The target was an archease from Thermodesulfobacteriota, possibly a single domain of the protein: MGTWKAIEHTADLALEAVGETPEDALEDLCRGLLAQITDPERVSPREERKVEVEGFDEAEALVGFLNELLYLVNAEHWLPGRVEVREARGVRIAGTARGEPLDPGRHPFDLEVKAATYHDLLWGPDPEGGGWRVRVVFDV

The starting binder was a nanobody (VHH) of 114 residues: QVQLVESGGGLVQAGGSLRLSCAASGSISKIYAMGWYRQAPGKQRELVAAIFSKGSIDYADSVKGRFTLSRDNAKNTVYLQMNSLKPEDTAVYYCNVDAKRIYWGQGTQVTVSS

The predicted pose of the binder on its target:
């Protein structure tokens, strides 16, 4: 009779950003995320994709927005180099990703980020100041 | 906060030249990219040229060989030299700066008459 053992394997990426507004904080978080996936300076901002989500609550909207960005990378093989967040209010987030189709010869693919998660999620006014704070743990 | 000052647009005859400039000022910690987009009436805004912090430059195919983007790092200023202008280059040109946040200029009109 064989035996097995569950081995704890943690593959997480935690990112945190602050900004004067929710839009600013999320935009900076996206900058950090894209820098983990690739070298944004090698991604031409020639194409754009609108990313607009509405969640049941604010957390679902945030996670949904980030997972839509990851869907572009992982499922559509389209690499954003920059994300402009136009609205991040309540349960609605709307932004524009600018980039191009993934080209393995030009784009480093440094880290596969599978999904944004709800683990230790922080999305709200920064308790230290008048700004806004976001923290998201990603499954990698 | 970053402020953008655009200049250099105007009316020019086909075959002529214009030079656009965009200076970024204010609380500038790091600039990842600077460049220009343009939007003609009824069309989507499109990339014209962008220069990245490491010096690489990306041009739209429609302007390669005619437009030259250059940067003065000491002044956080980019210049777009536009030669051999065509009526199809007529558009509002927007400076774009990718720093801690993404900033857009107010736009400057370029009109190329035939």
């Amino acid at each position: 009779m064989g035996t097995w053992k569950a081995i704890e394997h943690t593959a997480d990426l935690a990112l945190e950003a602050v900004g004067e507004t929710p839009e600013d904080a999320l935009e900076d978080l996206c900058r950090g995320l894209l820098a983990q996936i690739t070298d944004p300076e090698r991604v031409s901002p020639r194409e754009e994709r609108k990313v607009e989500v509405e969640g049941f609550d604010e957390a679902e909207a945030l996670v949904g927005f980030l997972n839509e960005l990851l869907y572009l990378v992982n499922a559509e093989h389209w690499l954003p180099g920059r994300v402009e967040v136009r609205e991040a209010r309540g349960v609605r987030i709307a932004g524009t990703a600018r980039g191009e189709p993934l080209d393995p010869g030009r784009h480093p693919f440094d880290l596969e980020v599978k999904a944004a998660t709800y683990h230790d999620l922080l999305w709200g006014p920064d308790p230290e100041g008048g700004g806004w704070r976001v923290r998201v743990v990603f499954d990698v | 906060q970053v402020q953008l000052v655009e200049s250099g647009g105007g009316l020019v005859q086909a075959g002529g030249s214009l030079r656009l400039s965009c200076a970024a000022s204010g609380s500038i910690s790091k600039i990842y990219a600077m460049g220009w987009y343009r939007q003609a009436p009824g069309k989507q805004r499109e990339l014209v040229a962008a220069i990245f912090s490491k010096g690489s430059i990306d041009y739209a195919d429609s302007v390669k060989g005619r437009f030259t983007l250059s940067r003065d790092n000491a002044k956080n200023t980019v210049y777009l030299q536009m030669n051999s202008l065509k009526p199809e280059d007529t558009a509002v040109y927007y400076c774009n700066v990718d720093a801690k946040r993404i900033y857009w200029g107010q736009g400057t009109q370029v009109t190329v008459s035939s």

The site was rich in charged residues. It included Asp24, Glu27, Arg31 and Glu41 in the target's helices, Glu48, Arg82, Glu84 and Arg98 in its strands, and Asp39, Ser44, Pro45 and Arg46 in its loops. The nanobody met it with all three complementarity-determining regions (CDRs) and several framework residues. Numbering runs sequentially along each chain and follows no antibody scheme. All structures and binding effects described here were predicted by computation, not measured.

## Design 1: D58N

In the starting binder, Asp58 of CDR2 formed a hydrogen bond with target Ser44 and a salt bridge with target Arg46. Predicted binding under D58N was severely impaired, and the variant could not be placed reliably on the target. Asparagine keeps the size of aspartate and can still form hydrogen bonds, so the missing negative charge was the likely cause.

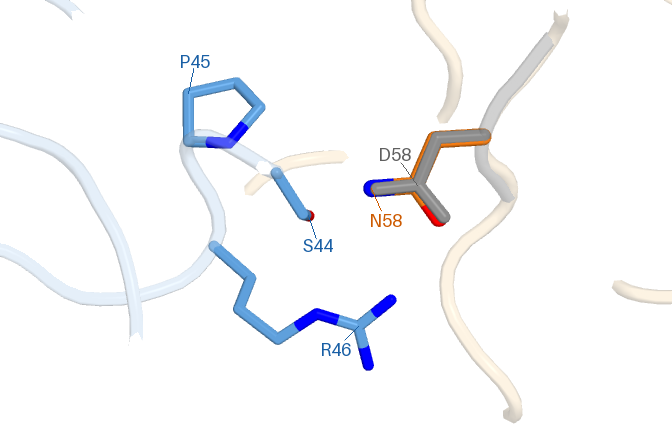
D58N laid onto the earlier design's pose near target Ser44, Pro45 and Arg46, with the old side chain gray, the new one orange and target residues blue. Each close-up shows one of several predicted models, with close polar atoms joined by dashes; the description keeps to bonds found in a majority of the models.

## Design 2: S53R+N96S

Binder Ser53 (CDR2) had been hydrogen-bonded to target Glu41, and binder Asn96 (CDR3) to target Arg82. The predicted effect of S53R+N96S was much weaker binding. No dependable model of the complex emerged. Arginine might suit a glutamate in charge yet be too long to replace serine here, although the two substitutions could not be judged separately.

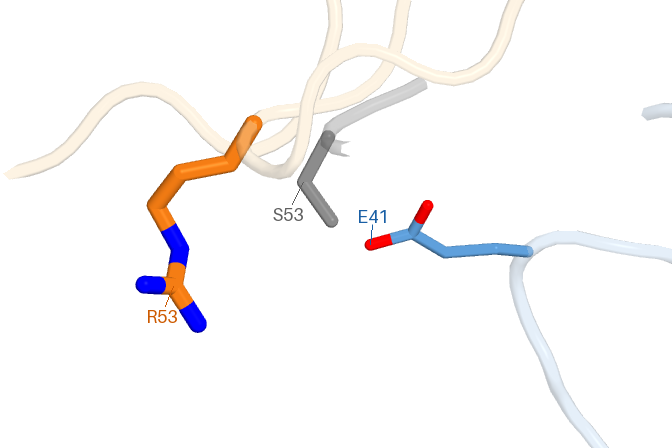
S53R beside target Glu41.

## Design 3: F52Y

Phe52, in the binder's CDR2, rested against target Glu41. F52Y made for a far worse predicted binder, with no well-defined position on the target. Tyrosine adds only a hydroxyl to the ring, which suggested that this spot had little room or no suitable partner for a polar tip.

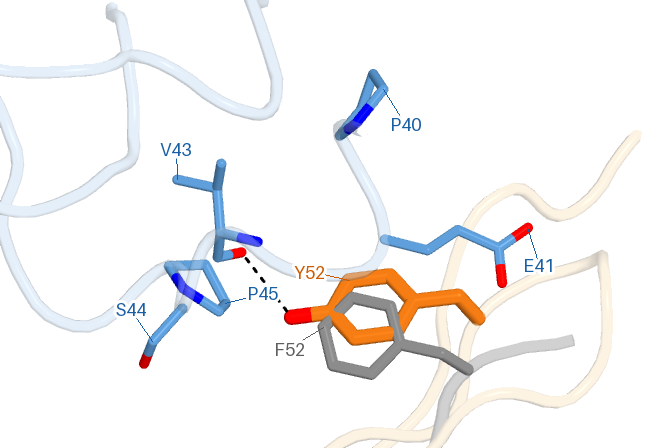
F52Y with target Pro40, Glu41, Val43, Ser44 and Pro45.

## Design 4: D98Q

Binder Asp98 (CDR3) formed salt bridges with target Arg31 and Arg82 and also lay against the latter. In short, the prediction for D98Q was much worse. Its binding geometry remained uncertain. Glutamine is neutral and longer than aspartate, and it probably left these arginines without a well-placed countercharge.

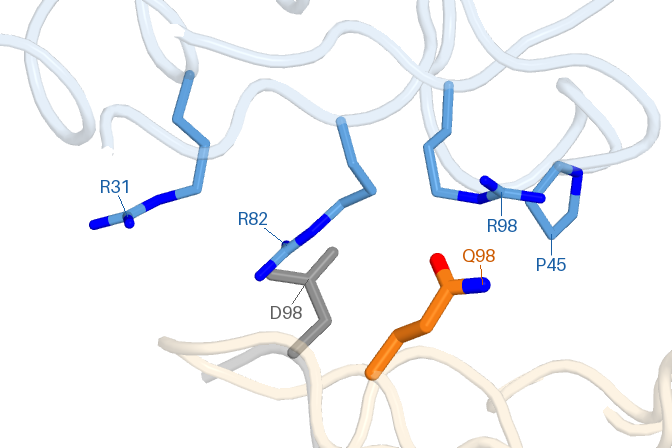
D98Q among target Arg31, Pro45, Arg82 and Arg98.

## Design 5: N96I

This design replaced only binder Asn96, the hydrogen-bond partner of target Arg82. As modelled, the N96I variant looked like a far worse binder than the best design so far, and no trustworthy complex was obtained. The isoleucine side chain cannot form that bond, but its branched, nonpolar bulk in charged surroundings may have mattered as much or more.

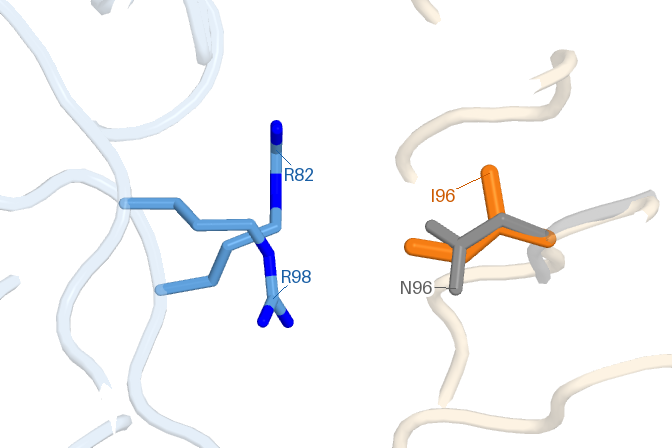
N96I near target Arg82 and Arg98.

## Design 6: S53A+D58N

Both substitutions fell in CDR2, where binder Ser53 had bonded to target Glu41 and binder Asp58 to target Ser44 and Arg46. Carrying S53A+D58N, the binder was predicted to interact far more weakly than the best design so far. Its placement was unresolved. Alanine removed the serine hydroxyl, but D58N had caused a large predicted loss by itself, so little could be learned about position 53.

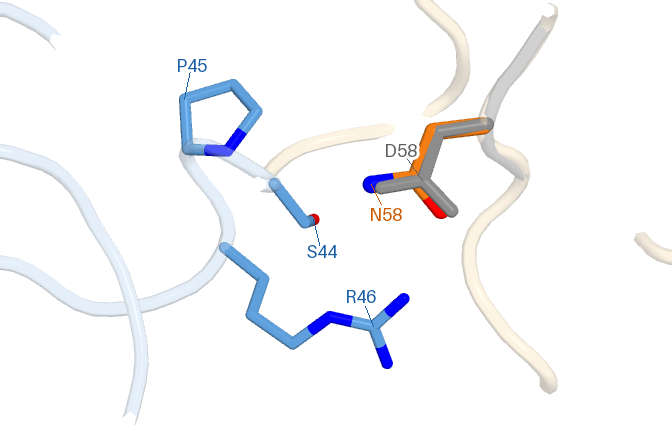
D58N laid onto the earlier design's pose, with target Ser44, Pro45 and Arg46.

## Design 7: S53T+R101Y

Binder Ser53 had been hydrogen-bonded to target Glu41, while Arg101 of CDR3 lay along target Asp24 and formed a salt bridge with it. Computed binding under S53T+R101Y was greatly impaired, and no reliable arrangement of the two chains was found. Threonine retains a hydroxyl, whereas tyrosine gives up the positive charge. The lost salt bridge was therefore a plausible cause, though threonine's extra methyl could also have contributed.

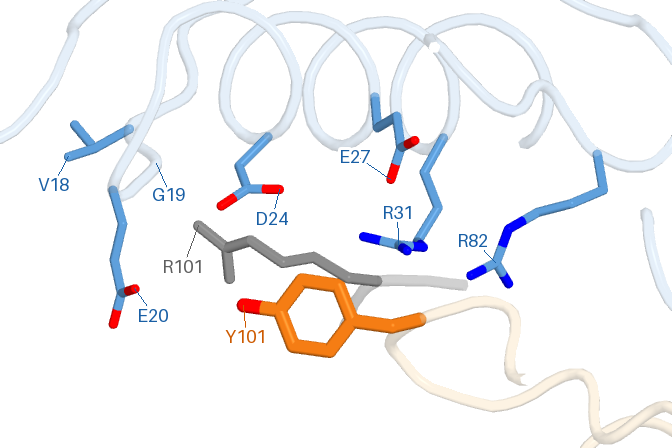
R101Y with nearby target residues, including Glu20, Asp24, Glu27 and Arg31.

## Design 8: R101E

Here binder Arg101, the partner of target Asp24, was changed alone. The expected effect of R101E was much weaker binding, without a credible model of the bound state. Glutamate would bring a negative charge toward Asp24 and the nearby target Glu20 and Glu27. Together with the tyrosine variant, this suggested that the acidic patch favored a cation.

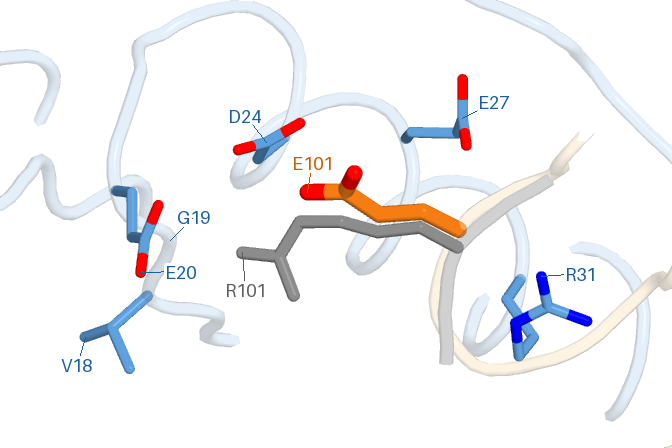
R101E laid onto the earlier design's pose, near target Glu20, Asp24 and Glu27.

## Design 9: Y32F+S53F

Binder Tyr32 (CDR1) leaned on target Arg31, and binder Ser53 bonded to target Glu41. Y32F+S53F made for a worse predicted binder, though the drop was smaller than in the preceding designs. The new contacts could not be established. Each substitution removed a hydroxyl, and Phe53 also put a large ring in place of a small polar group, so either could have been responsible.

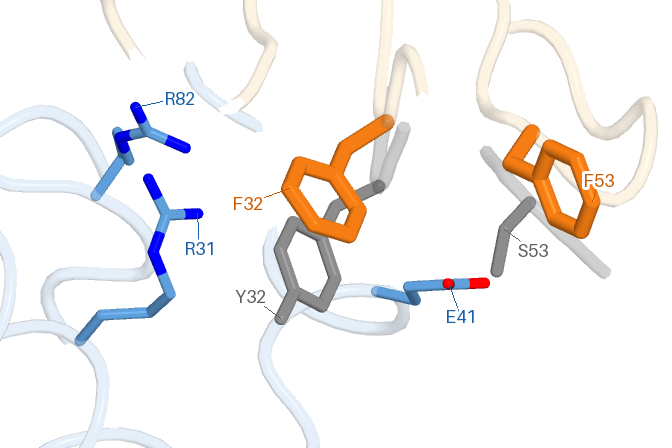
Y32F+S53F with target Arg31, Glu41 and Arg82.

## Design 10: K54R+K100H

Binder Lys54 (CDR2) lay against target Glu41 and shared a backbone hydrogen bond with it. Binder Lys100 (CDR3) only grazed target Asp28 and Arg31. In a word, the prediction for K54R+K100H was better, and both substitutions were carried forward.

Arg54 kept the lysine's contacts and added salt bridges with target Asp39 and Glu41, while His100 stayed marginal, brushing target Glu27, Asp28 and Arg31. Arginine's broad guanidinium group is well suited to neighboring carboxylates and offered the likelier explanation, but neither substitution was tested alone.

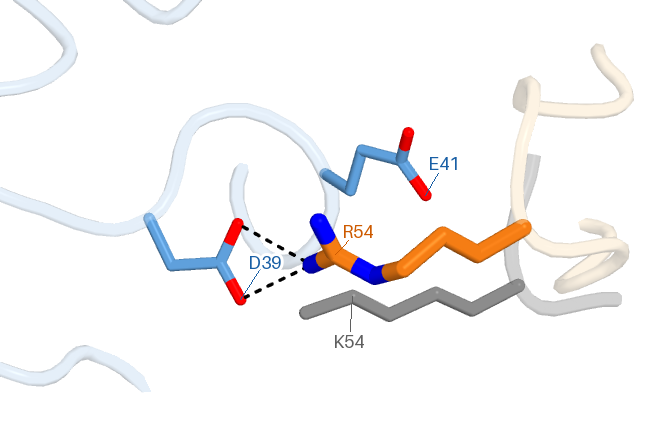
K54R beside target Asp39 and Glu41.

## Design 11: F52Y+N96K

In the K54R+K100H binder, Phe52 still rested on target Glu41, but Asn96 no longer had a stable target contact. As modelled, the F52Y+N96K variant looked like a far worse binder than the best design so far and could not be positioned with any certainty. F52Y had already been damaging alone and may have sufficed. Lys96 might also have been repelled by target Arg82 and Arg98.

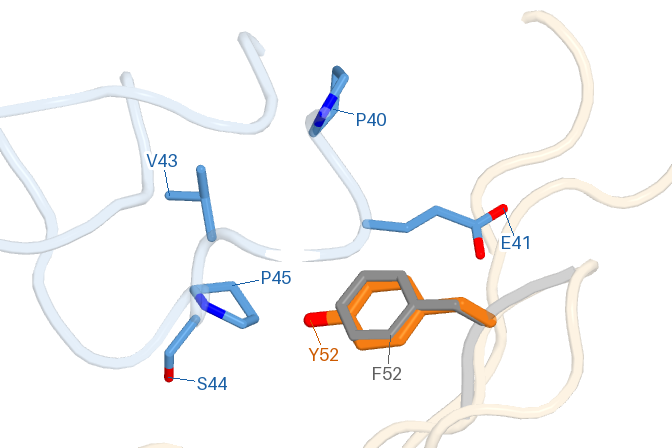
F52Y laid onto the earlier design's pose, with target Pro40, Glu41, Val43, Ser44 and Pro45.

## Design 12: A33L

Ala33, in the binder's CDR1, made only glancing contact with target Arg82. Carrying A33L, the binder formed a far stronger predicted interaction than the best design so far, and the substitution was kept alongside K54R+K100H.

Leu33 nestled against target Pro45 and Arg82. It probably filled space that alanine had left open, since both the proline ring and the aliphatic stem of arginine offer nonpolar surface. Elsewhere, the binder's framework Arg45 gained a salt bridge with target Glu48. Binder Arg54 lost its salt bridge with target Glu41, which was evidently dispensable in this model.

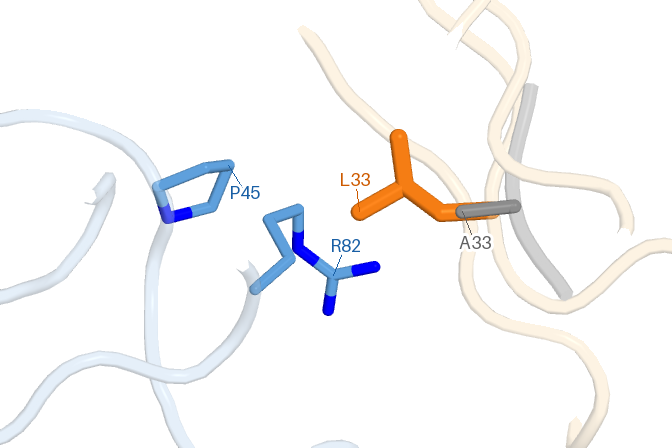
A33L with target Pro45 and Arg82.

## Design 13: S53N+D58S

Binder Ser53 now held target Glu41 through both side-chain and backbone hydrogen bonds, and binder Asp58 still engaged target Ser44 and Arg46. Modelled binding under S53N+D58S was impaired.

Asn53 kept only the backbone bond. Ser58 still bonded to target Ser44 but lost the salt bridge with Arg46. Binder Tyr59 also lost its backbone bond to Arg46, and binder Ile102 its contact with target Arg82. New polar links, from binder Arg54 and Ser56 to target Glu41 and from binder Asn96 to target Arg82, did not compensate. The result fitted a need for negative charge at position 58, although S53N may have shared the blame.

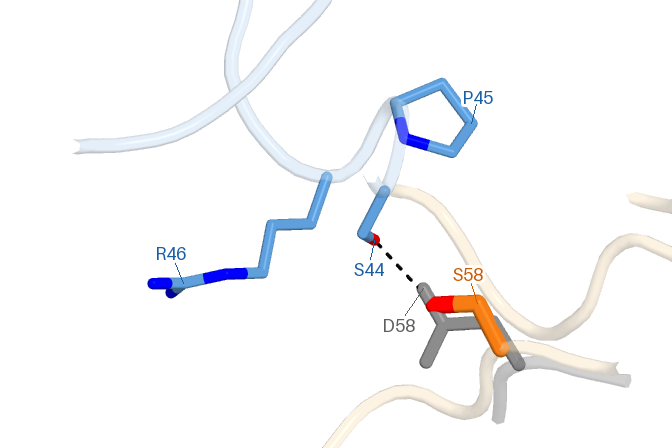
D58S with target Ser44, Pro45 and Arg46.

## Design 14: F52S+D58Y

Binder Phe52 lay against target Glu41, and binder Asp58 paired with target Ser44 and Arg46. The predicted effect of F52S+D58Y was much weaker binding.

Ser52 scarcely reached Glu41, and Tyr58 leaned on Ser44 and Arg46 without the former polar bonds. Binder Ser53 and Arg54 lost their backbone bonds to Glu41, and Arg54 no longer lay against it, although binder Lys30 and Arg54 gained salt bridges to that residue. Removing both the ring and the acid apparently loosened the fit of CDR2, in a way that added ion pairs could not repair.

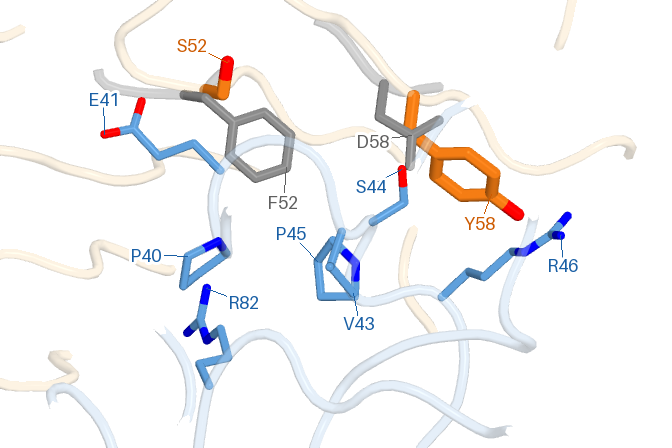
F52S+D58Y with nearby target residues, including Glu41, Ser44, Pro45 and Arg46.

## Design 15: R54Y

Binder Arg54 formed a salt bridge with target Asp39 and lay against target Glu41, sharing a backbone hydrogen bond with it. R54Y made for a worse predicted binder.

Tyr54 remained against Glu41 and hydrogen-bonded to its backbone, but the bridge to Asp39 was gone. Binder Tyr32 lost contact with target Arg31 and binder Ser53 lost its backbone bond to Glu41, while binder Lys30 gained a salt bridge with Glu41. A neutral ring seemed a poor replacement for a cation beside these acidic residues.

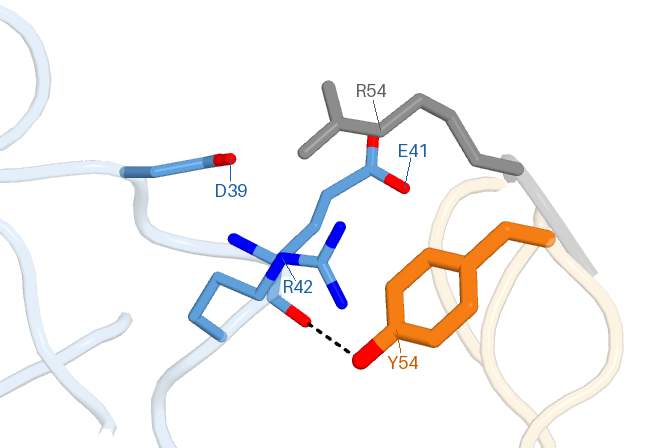
R54Y with target Asp39, Glu41 and Arg42.

## The final design and the target's preferences

The best design overall was design 12, which carried A33L+K54R+K100H. It was predicted to bind far better than the starting nanobody, through an interface modelled with confidence: QVQLVESGGGLVQAGGSLRLSCAASGSISKIYLMGWYRQAPGKQRELVAAIFSRGSIDYADSVKGRFTLSRDNAKNTVYLQMNSLKPEDTAVYYCNVDAHRIYWGQGTQVTVSS

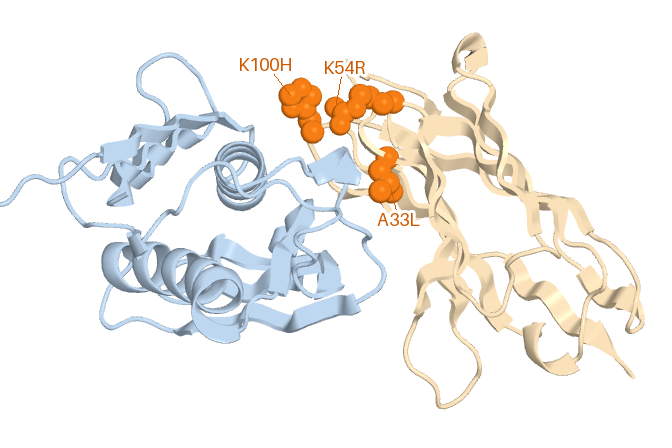
The final complex, with the target pale blue, the binder pale orange and the side chains that differ from the start shown as orange spheres.

The predictions favored a binder that matched the target's charges locally. Aspartate was preferred at binder position 58, facing target Ser44 and Arg46, and at 98, facing target Arg31 and Arg82. Arginine was preferred at binder 101, facing target Asp24, and at 54, facing target Asp39. The largest predicted gain came with leucine at binder 33, which added nonpolar contact against target Pro45 and Arg82.

Around target Glu41, the models favored phenylalanine at binder 52 and were consistent with a small hydroxyl side chain at 53, although Ser53 was never changed alone. Binder Tyr37, Arg45, Leu47, Tyr59, Ile102 and Trp104 also contributed contacts but were not varied, and the value of His100 remained unknown.

The predictions argued against neutralizing or reversing the paired charges, adding a hydroxyl to Phe52, or placing branched nonpolar bulk at binder 96. They also gave no support to adding salt bridges to target Glu41 at the expense of the close fit and backbone hydrogen bonds of CDR2.